User: What surface does this minibinder cover on its target, a DUF4180 domain-containing protein from Bacteroidales?

Target: MKEKSIISHQADGQTFLEVLSEKQFIGSVQDALDLIGEFFGQYYDGIIIHEHSISPRFFELKTRLAGDILQKFSNYHLRLAIVGDWSKYTSHSLAAFIVESNRGRMVNFATSTEEAVALLSRFK

Starting binder: PSAQLNREIMVLAAFAVLAAAIRYHQIEKRGSSPEDLREKEELEEQMEELLEVWRQARRELEALQ

Predicted starting complex, target first:
């Protein structure tokens, strides 16, 4: 099975790491934690992933949202952009979430890597 | 501390909302049986709950800054 590829992007003195994969590799809370922690020790300001890397099975684990995670996140950067085609989704909850999330810097929804870099670099 | 916890909650809620939306979309493509419609409704309700979790974490993070 093909592994992940990393592409570095520079903008306004900031470094963003784009994680590419042909497979869904985020299917649990632990997978999300592993992604964030995989680049521990490297200099970067944020992570860009693509929508197709996220498994719908992630939803099935929502009840563990706060559980074991507290102990592992203390040292990680949490600035994240997700690239995808958001127009295909009809859920009103997702639409509201995208608008609200894009007003801040923690999680941004973009339609291209270029837009993701632009959104993340708005804040230093 | 609680600032880091709330950042983590916001990221994980975003993943959970998006995963639920992907599942919702898959069901829409599959059909519109009574079971399909019921599952979509449950997903929308759960996404609304997750959105409120995300909003609460954002409010708590902002209160610390």

Reply: Its two helices cover a largely hydrophobic surface that includes target F58, F59, L70, L80 and F97, bordered by polar S91, S93 and E100. All structures and binding outcomes here are computed predictions, not measurements.

User: Does the binder swap Q4E raise, lower or preserve binding?

Reply: It is predicted to preserve it. In the first helix, glutamine touches target S74 and hydrogen-bonds to the Y76 backbone. Glutamate loses that bond but touches both F73 and S74, apparently an even trade. Q4 stays.

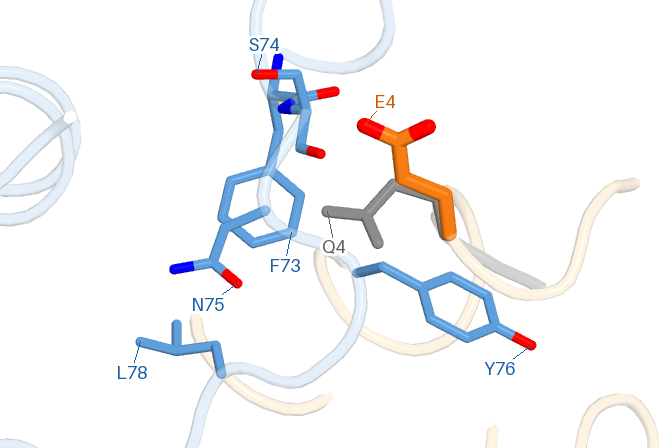
Q4E, with the old side chain gray, the new one orange, and target residues including F73, S74 and Y76 blue. Each close-up shows one of several predicted models, with close polar atoms joined by dashes; the text counts only contacts that most of the models share.

User: Gain, loss or no change from E48N?

Reply: No predicted change. Glutamate in the second helix only grazes target S93, whereas asparagine hydrogen-bonds to it. Binder M47 loses target S91, perhaps offsetting that. The starting sequence remains the working design.

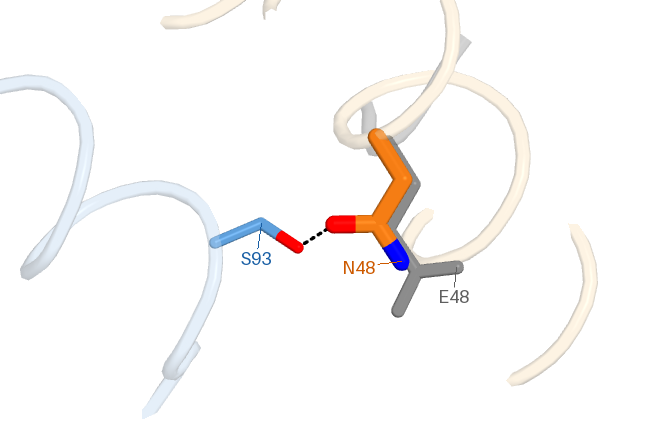
E48N beside target S93.

User: Is H25D expected to increase affinity?

Reply: No, a decrease is expected. Histidine, late in the first helix, rests against target K88 and Y89. Aspartate may miss that ring packing, though this candidate has no reliable pose to inspect.

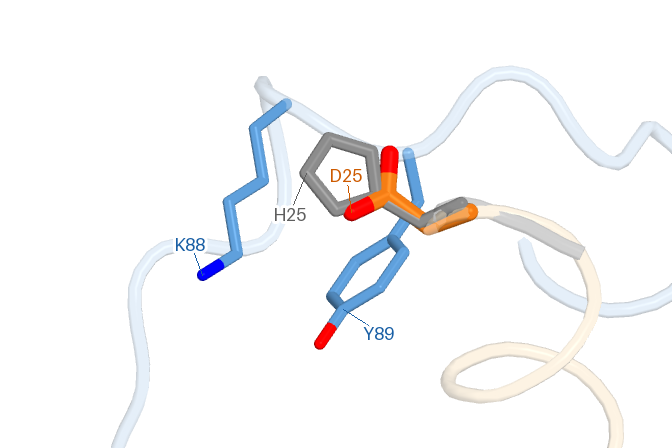
H25D beside target K88 and Y89.

User: What is the expected affinity change for L51T?

Reply: An increase. Both side chains meet target F97 from the second helix. Elsewhere, binder E8 gains target L70 and binder Y24 gains target S91, while other contacts disappear, including some with target F59. These shifts don't clearly explain the gain. T51 joins the working design.

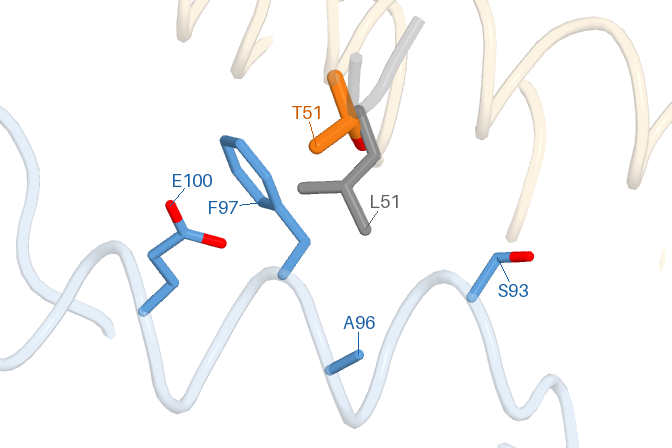
L51T near target S93, F97 and E100.

User: Is the effect of L18F/I22K enhancing, neutral or detrimental?

Reply: Strongly detrimental, by prediction. Binder L18 sits among target I54, I82 and W86, and binder I22 against target I54, P56 and Y89. The candidate has no dependable pose. Either a bulky ring or a charge could upset this hydrophobic patch.

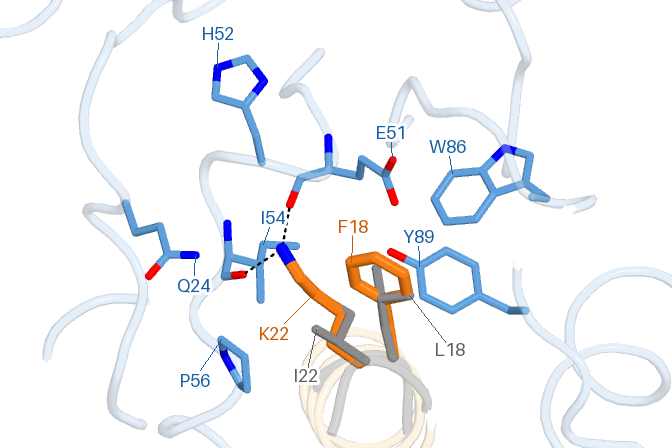
L18F/I22K among target I54, P56, W86 and Y89.

User: Does Q4Y/A21L raise, lower or preserve binding?

Reply: It lowers predicted binding sharply. Binder Q4 contacts target S74 and Y76, while binder A21 sits against target L94. Both swaps add bulk, but without a trustworthy pose or separate tests, neither can take the blame.

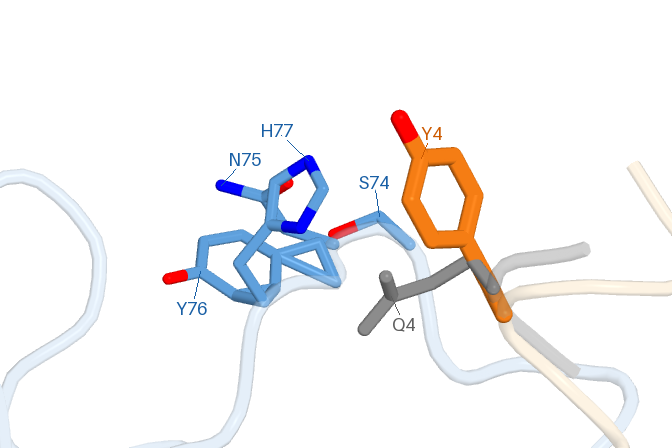
Q4Y beside target S74, N75, Y76 and H77.

User: Gain, loss or no change from A14L?

Reply: A predicted loss. Leucine, midway along the first helix, touches target F97 and V107 just as alanine does. However, binder L5, R7 and L18 lose target L70, M106 and I82, respectively. The extra bulk may nudge the helix out of place.

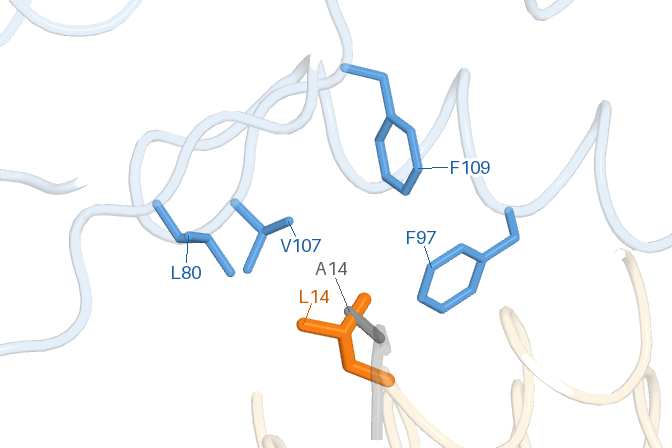
A14L among target L80, F97, V107 and F109.

User: Is A21F expected to increase affinity?

Reply: No, it is expected to fall. Alanine's methyl group meets target L94, where a phenyl ring may not fit. The new pose is uncertain, but crowding would also be consistent with the earlier candidate containing A21L.

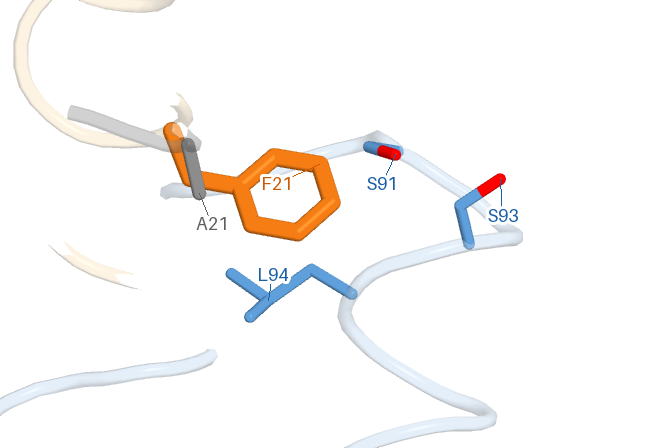
A21F near target S91, S93 and L94.

User: What affinity change is expected for I22D?

Reply: A decrease. Isoleucine covers target I54, P56 and Y89, and no clear pose emerges with aspartate. Burying a charge there is probably costly, as may also be true of the earlier lysine.

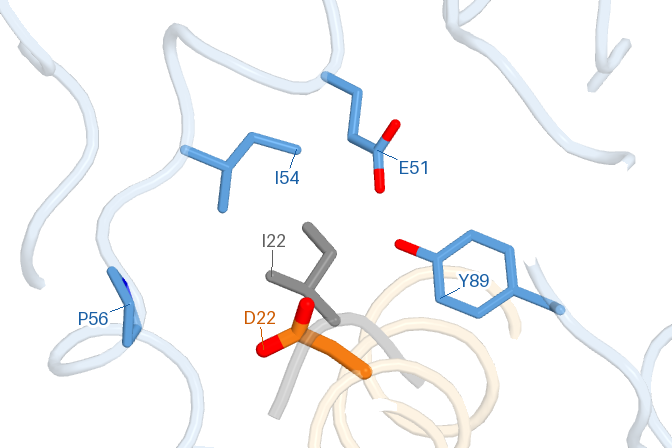
I22D near target E51, I54, P56 and Y89.

User: How would you classify L50Y: enhancing, neutral or detrimental?

Reply: Enhancing, in the model. In the working design, this second-helix leucine has no consistent target contact. Tyrosine reaches target L61, and binder M47 regains target S91. The longer side chain plausibly bridges a gap, and Y50 is carried forward.

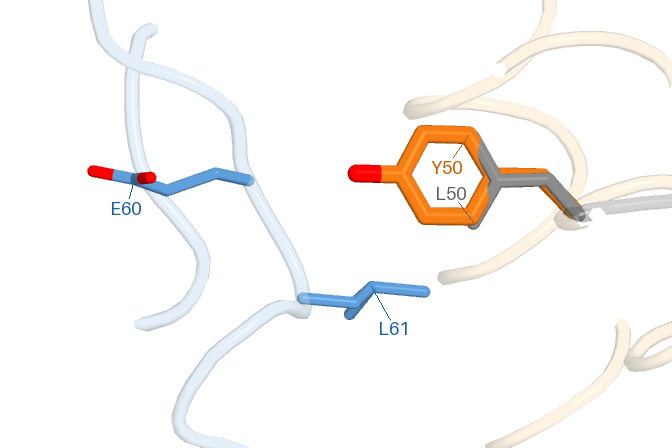
L50Y beside target E60 and L61.

User: Does A14K raise, lower or preserve binding?

Reply: It is predicted to lower it greatly. Alanine faces target F97 and V107, and the lysine candidate cannot be placed reliably. Taken with A14L, this suggests a tight hydrophobic site where charge compounds the cost of size.

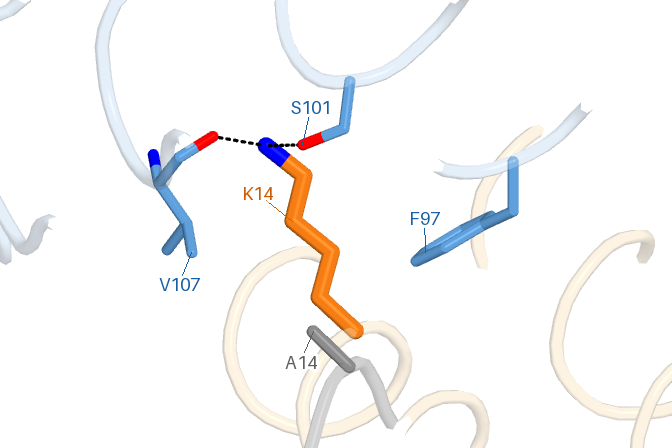
A14K near target F97, S101 and V107.

User: Gain, loss or no change from A19Y?

Reply: A computed gain. Alanine in the first helix touches target P56, whereas tyrosine meets F59, possibly benefiting from aromatic packing. The binder also shifts, gaining contacts with target V107 and I82 and losing others, so the cause may be distributed. Y19 enters the working design.

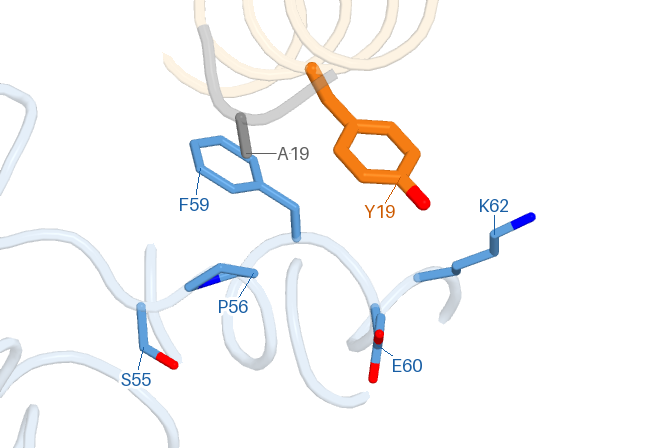
A19Y near target P56, F59 and K62.

User: Is V17A/Y19A/H25D/W54F expected to increase affinity?

Reply: No, a large decrease is expected. Binder A17 keeps target F97, and A19 trades target F59 for P56 and F58. Binder F54 retains tryptophan's partners and adds target V107. Binder D25 loses both packing and a backbone hydrogen bond with target K88, and in the shifted pose binder E28 loses its bond to target T90. Earlier results make H25D and Y19A suspects, but their shares are unresolved.

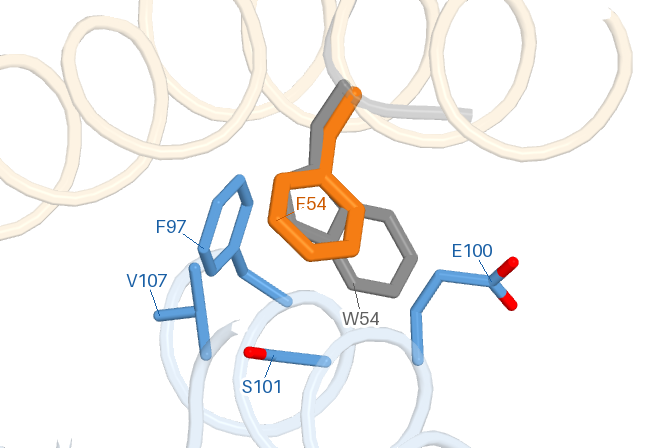
W54F near target F97, E100, S101 and V107, with the old binder laid onto the new pose.

User: What is the expected affinity change for E8L/F15L/Y19A/R23I?

Reply: An increase. The pose shifts, and binder position 8 trades target Q71 for hydrophobic L33, L70 and L78. Binder L15 keeps target F58 but gives up L70, L80 and I82. Binder A19 touches target F58 and F59, and binder I23 covers target P56 and F59, where arginine has no lasting contact. Replacing two charges with hydrophobic groups may help, though no swap is isolated. All four are kept.

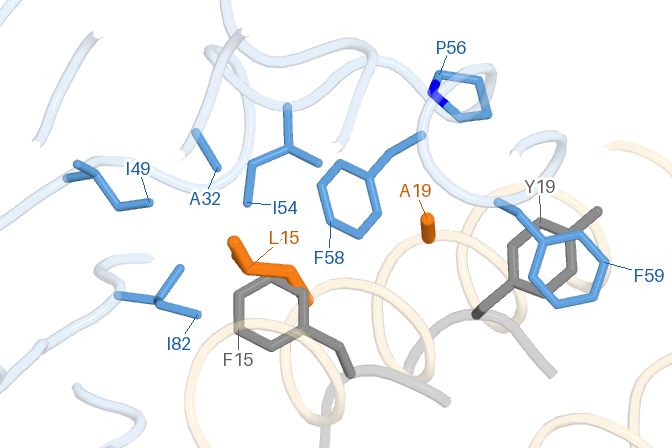
F15L/Y19A among target I54, P56, F58 and F59.

User: Is L18Y enhancing, neutral or detrimental?

Reply: Very detrimental to predicted affinity. Tyrosine keeps target I54 and W86 and hydrogen-bonds to E51 and Y89, but loses leucine's contact with I82. Binder I22 also loses target Y89. The new bonds apparently cannot repay the disturbed packing, and the candidate containing L18F likewise hints that rings fit poorly here.

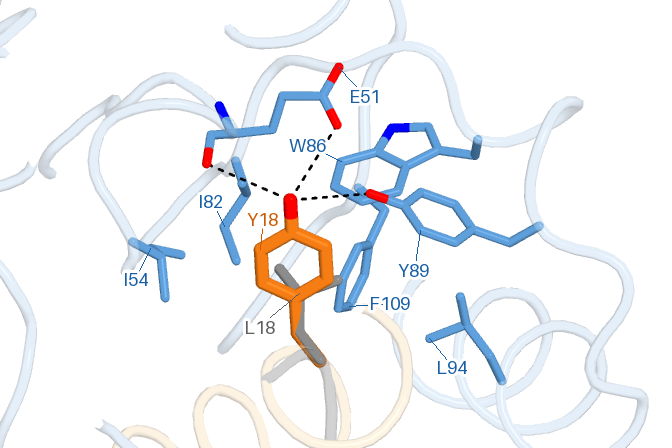
L18Y among target E51, I54, I82, W86 and Y89.

User: Does L8A/A16L raise, lower or preserve binding?

Reply: It raises modelled binding. Binder position 8 exchanges target L33, L70 and L78 for F73 and S74. At binder position 16, alanine touches only target F58, while leucine also reaches F59, K62 and L65. Binder Y50 gains a hydrogen bond to the target K62 backbone. Fuller coverage of that patch may explain the gain, but either swap could contribute. Both join the working design.

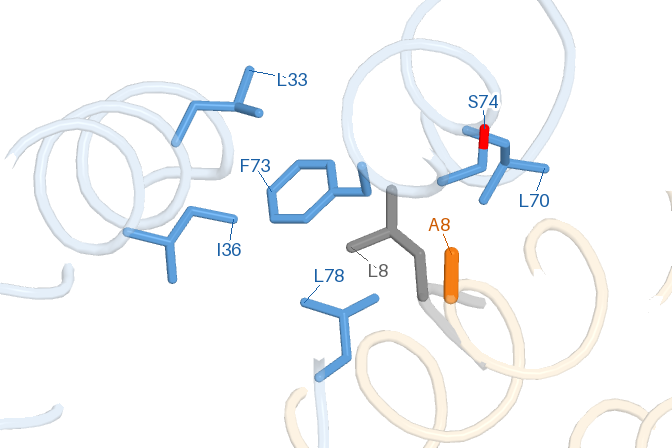
L8A among target L33, L70, F73, S74 and L78.

User: Gain, loss or no change from L12F/L15F?

Reply: A loss is predicted. Both rings keep the leucines' partners, with binder F12 adding target F58, L61 and L70, and binder F15 adding target I49. Binder Y50, however, loses its backbone bond to target K62. Crowding is possible, though the contacts don't settle it. The leucines stay.

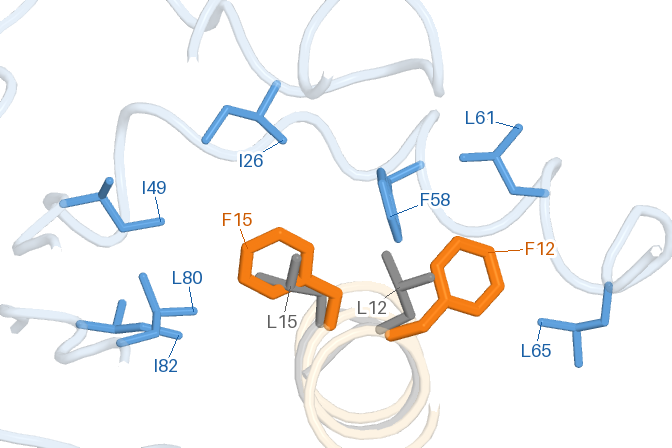
L12F/L15F among target I49, F58, L61, L65 and L80.

User: Which candidate is best overall?

Reply: The one carrying E8A/F15L/A16L/R23I/L50Y/L51T, which is predicted to bind far better than the start.

Its sequence: PSAQLNRAIMVLAALLVLAAAIIYHQIEKRGSSPEDLREKEELEEQMEEYTEVWRQARRELEALQ

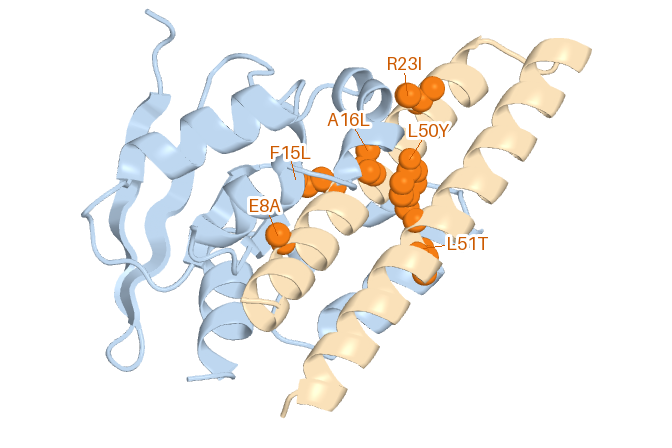
The final complex, with the target pale blue, the binder pale orange, and side chains that differ from the start as orange spheres.

User: What does this target want from a binder?

Reply: The predictions favor a largely aliphatic first helix. Binder L12, L15, L16 and I23 cover the region around target F58, F59 and L65, although these residues are compared only in combined swaps. Binder L18 and I22 fill the patch around target I54, small alanines suit binder positions 14 and 21, and H25 lies against target K88 and Y89.

On the second helix, they favor tyrosine at 50, reaching toward target K62, and threonine at 51, which joins binder W54 against target F97. At the polar rim, binder E28 and E44 hydrogen-bond to target T90, S91 and S93, while binder R55 and R58 pair with target E100.

The predictions argue against bulk at binder positions 14 and 21, charge at 14 or 22, aspartate at 25, and aromatic rings at 18 or at 12 and 15 together, even when those rings add contacts.